# Substitutions in a minibinder against a DUF4476 domain-containing protein

The surface covered by this binder is mostly helical, a stretch of aromatic and aliphatic side chains with charged residues along its margins. It belongs to a DUF4476 domain-containing protein from a Saprospiraceae bacterium. The 93-residue minibinder met it with three strands, a helix and nearby loops.

Target sequence: MRMLNKDHMVRKFFWIVILFIITSCQSHQDCPSGSDAFLNDYHQLMQDVSKLDRYISTREWEPYDRRFEQLIIQCYPEIQPELTDSLDRAVWLDAITFAMNRHRYDVQKIIQDTTDQTLIVIRDHMRKLWDNPYSAFEEIFRRQTGQEFMDALKEVKKDSTSQ

Starting design: MSDKKVILTIDESEIFEYEGDKYELNIKIYLYDDNSAKIIVKLKMEKPNGEIKTATYIVEKKLNPEHLIFQAADALQKAILKVIRIVLGLEEE

Predicted structure:
Amino acid sequence: MRMLNKDHMVRKFFWIVILFIITSCQSHQDCPSGSDAFLNDYHQLMQDVSKLDRYISTREWEPYDRRFEQLIIQCYPEIQPELTDSLDRAVWLDAITFAMNRHRYDVQKIIQDTTDQTLIVIRDHMRKLWDNPYSAFEEIFRRQTGQEFMDALKEVKKDSTSQ
Amino acid sequence: MSDKKVILTIDESEIFEYEGDKYELNIKIYLYDDNSAKIIVKLKMEKPNGEIKTATYIVEKKLNPEHLIFQAADALQKAILKVIRIVLGLEEE
């Protein structure tokens, strides 16, 4: 294997790294056109996530995290004026459900993380959209409790066999 | 003496089957106008041989209105985990 001189190799590597960084920052702009298309894509994501084994790795979560961030951070502001209050509320109830499942109900992380933009906007919208947080909790409870029990039961049984 | 008022009551029961065992889950939640909650979780597990294990766990907690949904969900999840561990023999009541 032929060794390149030190300055040539460092310069090529440096430009390769810069190009990679620029490409990564620009590759995530695929927003649905209009509120109906947004709601279809968003609902499909929520259905896909609802079928996941909660124990999948962080790497396996990555495509869902990326799509969720794209939809709720990049795409939602463009279509929000077209949403009724009822539909807008449903978007954020689903976002809360996503966050609770994604972080395995680590409430401290969900409440206080300042580095995850999706958690920041979820908390911000929760404060702005609900006149009565009790009715929002009841709605989430009725949607999620059976699934939560089964997920918890499976997790405890898996932990007890792992020693 | 001031008495807190219940502003939301949840009282739900559901039956599940998993790996041959039957589970009956009963949940009562009272949310009060002072932003406190009382959460009562009861779990009954019946094995195929007819053996029954039960557990009850009660949580009383003051909630922050800004995070009420997450804090109530967290308290409920922890209570569910507790009763599951007790009926499975992994923890004492």

All structures and outcomes here were computed rather than measured.

At the start, the binder's strands faced target Y134, F137, F141 and F149, while its helix ran from around target I96 and M126 to target V156. Each variant was made from the current lead, initially the starting design. Below, target residues are labelled as such, and all others are the binder's.

## E12N and I69F

Relative to the starting design, E12N with I69F was predicted to reduce binding. I69, at the start of the helix, had nestled among target I96, M126, A136 and F137, whereas phenylalanine found no stable contact, perhaps because the ring was too bulky. On the first strand, the shorter, neutral N12 gave up both the salt bridge to target R142 and the contact with target F141. Either substitution could have been responsible, and neither was kept.

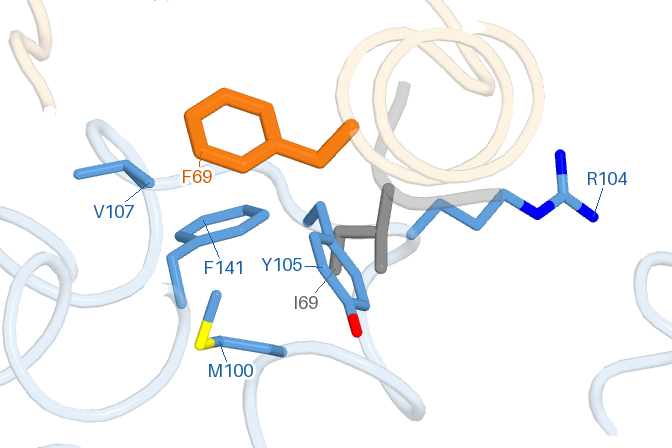
I69F near target M100, Y105 and V107, with the old binder laid onto the new pose; the old side chain is gray, the new one orange and target residues blue. In every panel, a dashed line is a polar contact in that particular model; the text goes by what most predictions agree on, which may be fewer bonds.

## L43F and I84V

With L43F and I84V, predicted affinity fell sharply. Position 43, on the third strand, still met target F149. In the helix, the smaller V84 retained target F149, L153 and V156 but no longer reached target A152. Elsewhere, F16 lost target G146 and I69 lost target I96. Enlarging one neighbor of target F149 while shrinking another may have upset the fit around it.

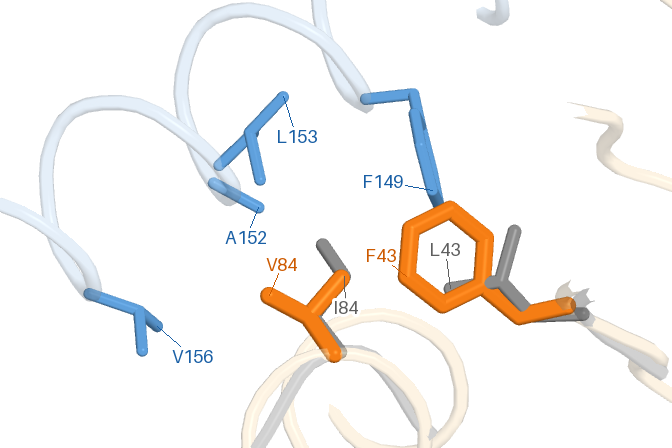
I84V and L43F beside target F149, A152, L153 and V156.

## L25F, L76H and Q77E

The L25F, L76H and Q77E variant had much lower modelled affinity than the current lead. F25 on the second strand added target T145, and H76 in the helix hydrogen-bonded to target E148. E77 traded target Y105 and E148 for a salt bridge to target R54. Meanwhile, E12 and I27 both lost target F141. The new polar bonds may not have repaid the cost of placing histidine in a hydrophobic patch and a negative charge near target E148.

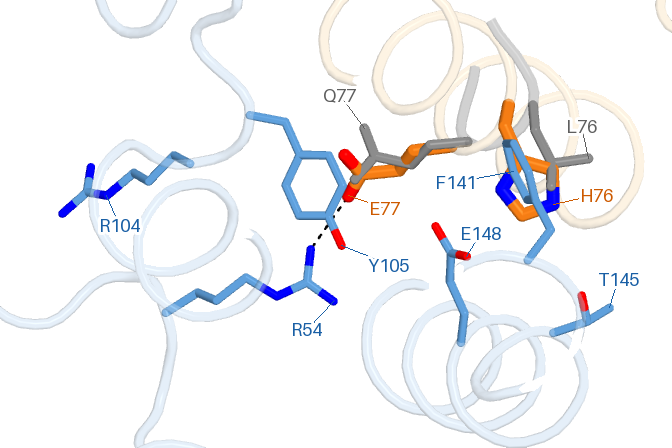
Q77E and L76H with target R54, Y105, F141 and E148.

## L8I, I29F and L90T

Together, L8I, I29F and L90T made the binder bind worse in the prediction. On the first strand, I8 exchanged target E138 for target F137. On the second, F29 kept target F141 but lost target F137, and the Y32 backbone hydrogen bond to target Y134 disappeared. In the terminal loop, T90 only grazed target S160, where leucine had rested. The cost could not be assigned to any one substitution.

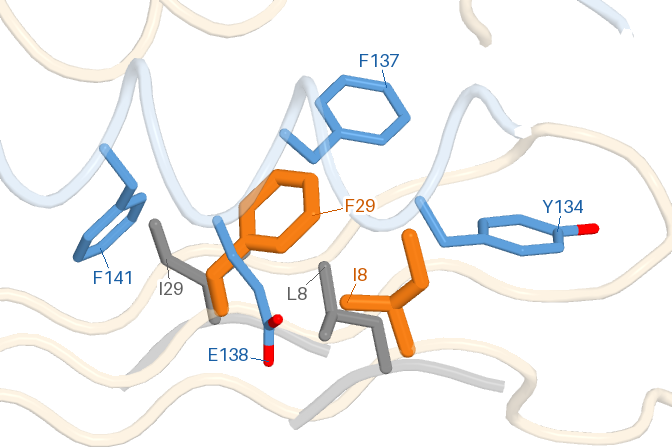
L8I and I29F beside target Y134, F137, E138 and F141.

## I10L and Y18L

The computed outcome of I10L with Y18L was essentially flat for binding. Both lie on the first strand. L10 covered target F137, E138 and F141 as isoleucine had, and L18 kept target M150, L153 and K154 while losing target K157. Leucine apparently supplied enough nonpolar surface at both sites, but without a gain the starting design remained the current lead.

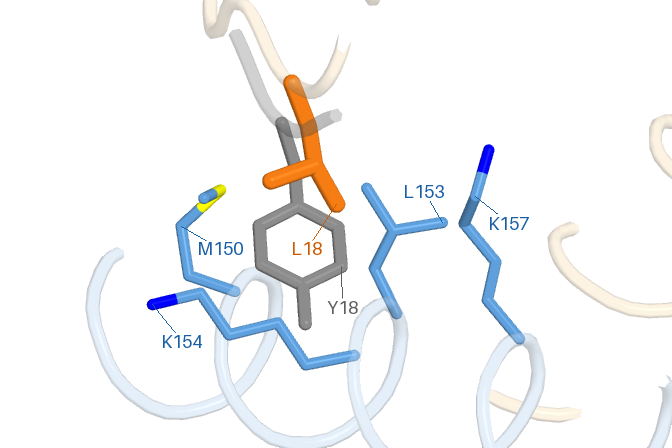
Y18L with target M150, L153, K154 and K157.

## L43Y, L68I and R85Q

L43Y, L68I and R85Q were expected to leave the binder holding the target far less tightly. Y43 still met target F149. In the helix, Q85 stayed against target V156, and I68 touched target P133 as well as target Y134. These contacts did not explain the drop. A large six-membered ring at position 43 had now appeared in two poor variants, though never alone.

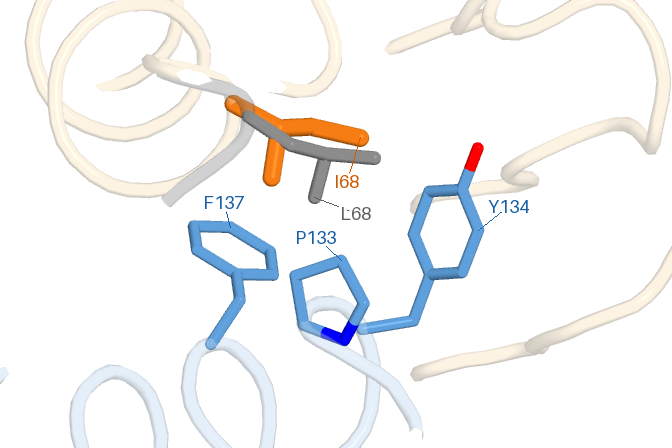
L68I beside target P133, Y134 and F137.

## Y23F, H67V and Q77K

The predicted effect of Y23F, H67V and Q77K was to reduce binding greatly. F23 on the second strand kept target F149 and L153, and V67 in the loop before the helix kept target I111. K77 preserved glutamine's partners and added a salt bridge to target E148. The contacts gave no clear cause, although stripping water from a charged group can cost more than a salt bridge returns.

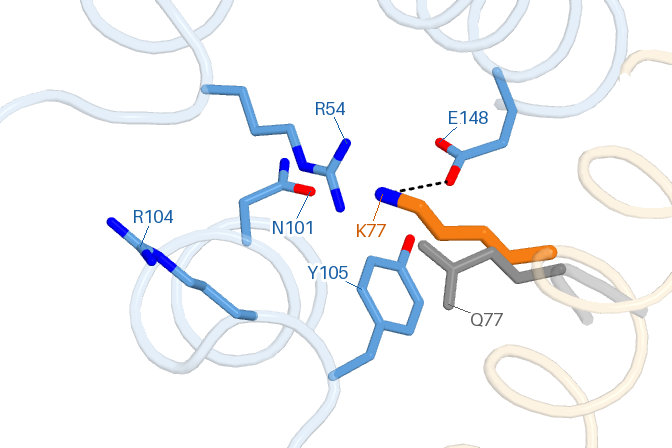
Q77K among target R54, R104, Y105 and E148.

## L8K, A73M and L88Y

As a result of L8K, A73M and L88Y, computed affinity increased. Lysine's long stem preserved the contacts with target Y134 and E138, while its charged tip formed a salt bridge to the latter. In the helix, A73 had touched only target M100, but methionine also reached target F137, I140, F141 and Q144, plausibly filling spare hydrophobic space. At the helix's far end, Y88 added target L153.

Any of these gains may have outweighed the loss of the Y32 backbone hydrogen bond and of contacts made by R85 and L90. All three substitutions were carried forward in the new current lead.

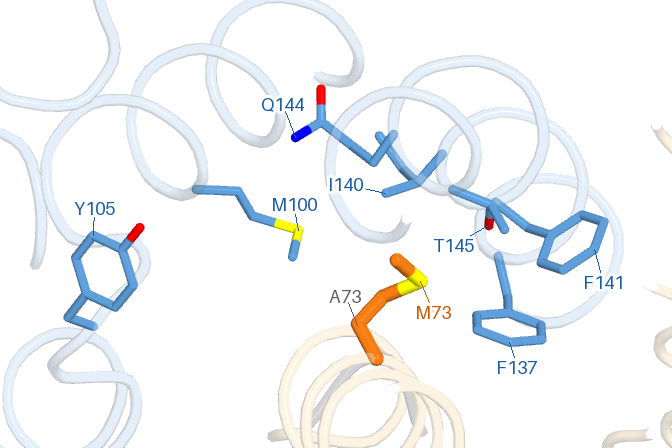
A73M with target M100, F137, I140, F141 and Q144.

## E12Q, D74N and I84M

The E12Q, D74N and I84M variant roughly retained the current lead's predicted affinity. Q12 replaced the salt bridge to target R142 with a hydrogen bond and removed a negative charge close to target E138, changes that may have offset each other. In the helix, N74 still met target V107, and M84 covered the same residues as isoleucine, including target A152. R85 gained a salt bridge to target D159, but F16, Y18 and L43 each lost some contact. The substitutions were not adopted.

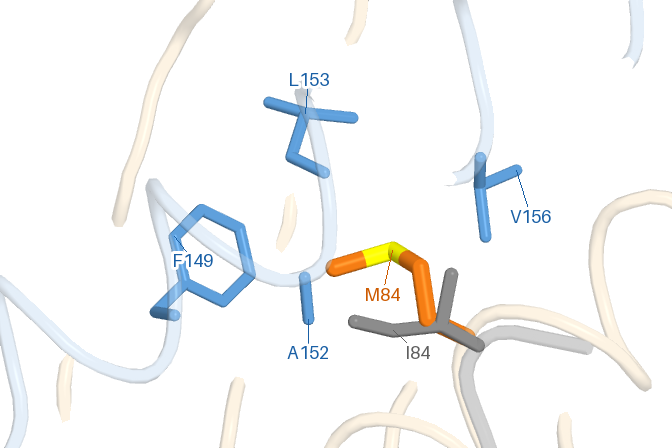
I84M beside target F149, A152, L153 and V156.

## A72I and R85L

A72I and R85L made the design a weaker binder in the model. I72 reached only target F137, as alanine had, and L85 settled against target V156, which arginine had merely brushed in the current lead. The contacts left the decline unexplained, but extra hydrophobic surface at these two helix positions did not pay off.

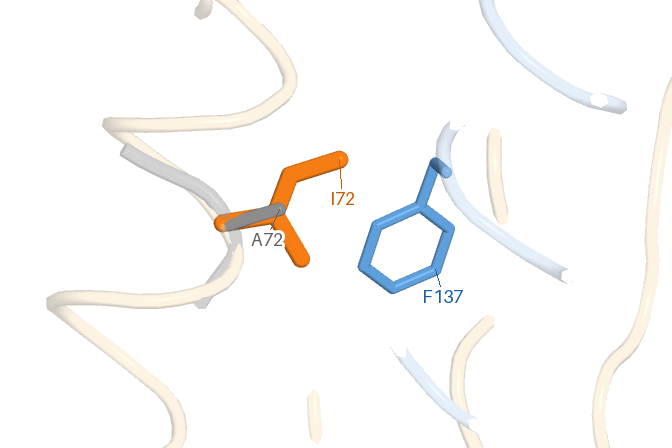
A72I next to target F137.

## F16W, L43H and I69V

Computed against the current lead, F16W, L43H and I69V came out about even. W16 on the first strand kept target F149 and M150 but lost target G146, and H43 stayed on target F149. V69 held target M126, A136 and F137 while letting go of target I96 and I140, suggesting that a smaller aliphatic residue could still occupy the site. New helix contacts with target Y105 and I111 may have compensated. The current lead stayed as it was.

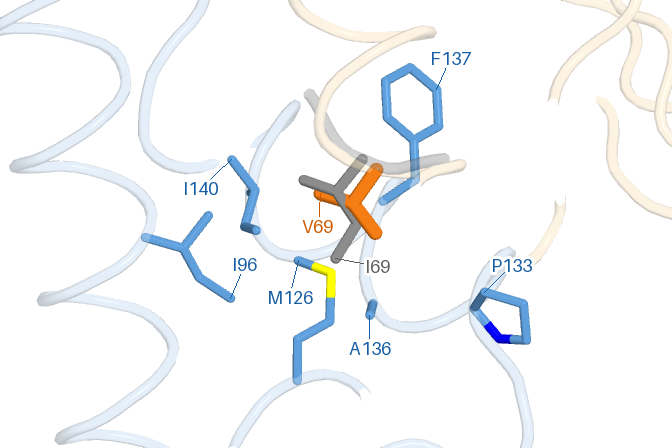
I69V among target I96, M126, A136, F137 and I140.

## P65G, I69K and R85E

By prediction, P65G, I69K and R85E left the binder much more loosely bound. K69 abandoned isoleucine's hydrophobic site and only skimmed target Y105 and V107. The whole binder shifted, separating I7 from target Y134 and I10 from target F137 and E138. Positions 65 and 85 had little contact to lose, so the cost of burying lysine's charge was the likeliest cause, although glycine may also have loosened the loop.

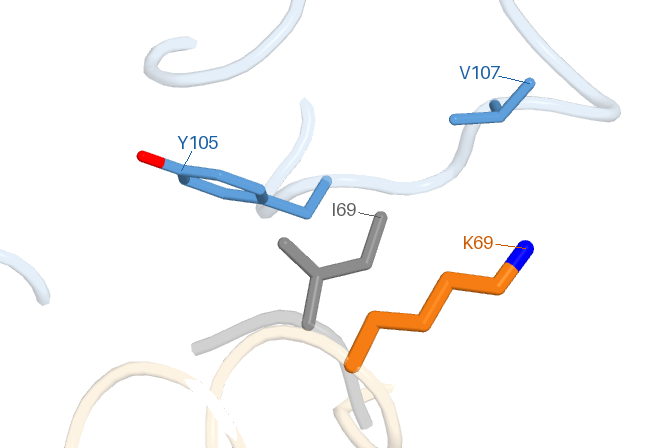
I69K near target Y105 and V107, with the old binder laid onto the new pose.

## P65F and F70A

P65F with F70A cut modelled binding severely. The ring of F70 had stretched from the helix to target I96, M100, I110, I111 and M126, whereas alanine scarcely reached target I110 and I111. Nearby, I69 lost target I96 and M73 lost target F141. F65 gained target P133, but this probably could not make up for an emptied hydrophobic pocket.

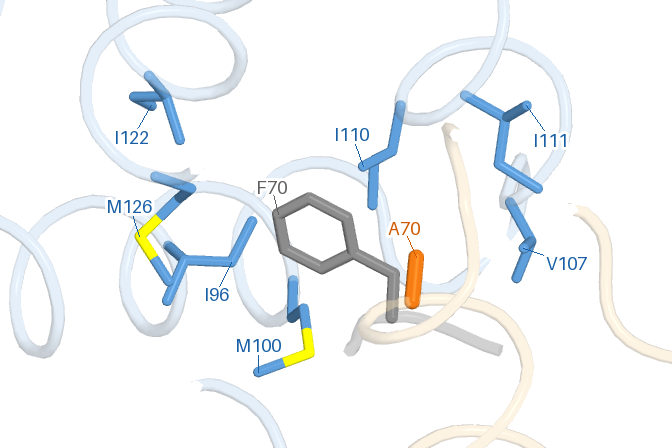
F70A with target I96, M100, I110, I111 and M126.

## L31F and Q77H

With L31F and Q77H, predicted affinity rose. F31 on the second strand kept leucine's partners, target Y134 and F137, and its ring may have suited those aromatic neighbors better. H77 preserved the hydrogen bond to target E148 and added contact with target Y105. Histidine can offer both a flat surface and a hydrogen bond without a full charge, which may distinguish it from the glutamate and lysine tried there.

Nearby, I69 traded target F137 and I140 for target P133, and M73 lost target F141. Neither substitution was tested alone, and both passed into the current lead.

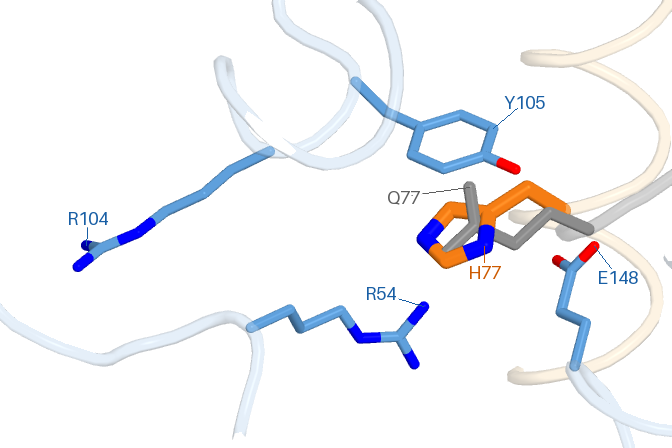
Q77H among target R54, R104, Y105 and E148.

## E19D, L68W and I80T

The E19D, L68W and I80T variant showed greatly diminished computed affinity versus the current lead. D19 kept its loop's salt bridge to target K157. W68 spread over target M126, W130, P133, A136 and F137 but left target Y134, while K8, I69 and H77 each lost some packing. T80 placed a small polar side chain from the helix against target F149. Tryptophan may have displaced its neighbors, or threonine may have matched the aromatic surface poorly. None of the three was kept.

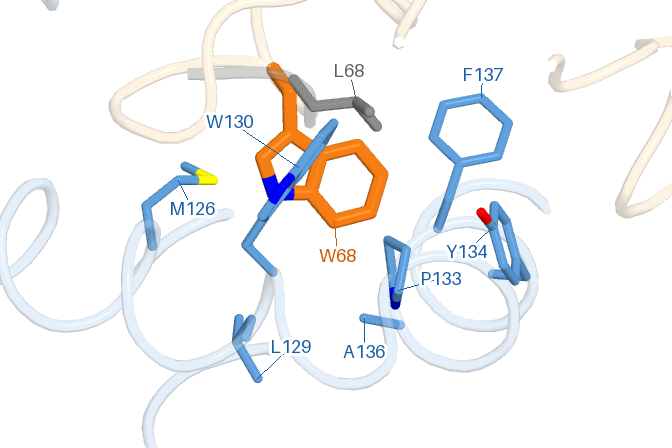
L68W with target M126, W130, P133, Y134 and F137.

## The final design

The best design carried L8K, L31F, A73M, Q77H and L88Y. It was predicted to bind better than the starting design, and its interface was modelled with confidence.

Final sequence: MSDKKVIKTIDESEIFEYEGDKYELNIKIYFYDDNSAKIIVKLKMEKPNGEIKTATYIVEKKLNPEHLIFQAMDALHKAILKVIRIVYGLEEE

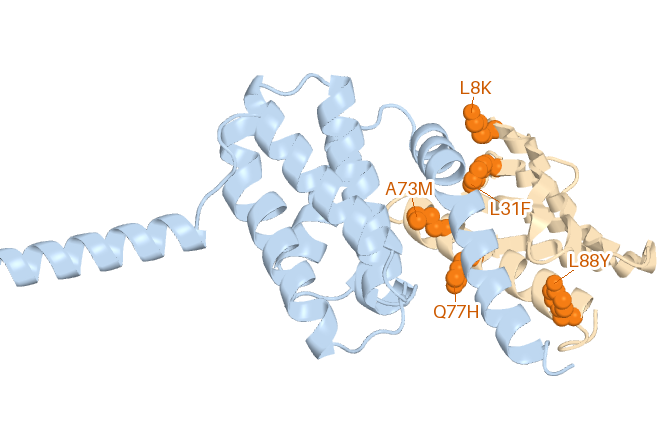
The whole final complex, with the target pale blue, the binder pale orange and the side chains that differ from the start as orange spheres.

## What this target wants from a binder

The predictions favored a hydrophobic anchor at the start of the binder's helix, facing target I96, M100 and M126. It combined a compact aliphatic residue at 69, phenylalanine at 70 and methionine at 73. In the best design, I10, I29, F31 and L76 covered the patch formed by target Y134, F137 and F141, while F16, Y23, L43, I80 and I84 surrounded target F149. At the margins, the favored variants had lysine at 8 for target E138, histidine at 77 for target Y105 and E148, and tyrosine at 88 for target L153 and K157.

Because substitutions were always grouped, the warnings are inferences. The predictions argued most clearly against lysine or phenylalanine at 69 and against trimming F70. They also disfavored variants with a full charge at 77, phenylalanine or tyrosine at 43, a replacement for L68, or polar residues at 76 and 80. An added contact or salt bridge was not in itself a reliable sign of better predicted binding.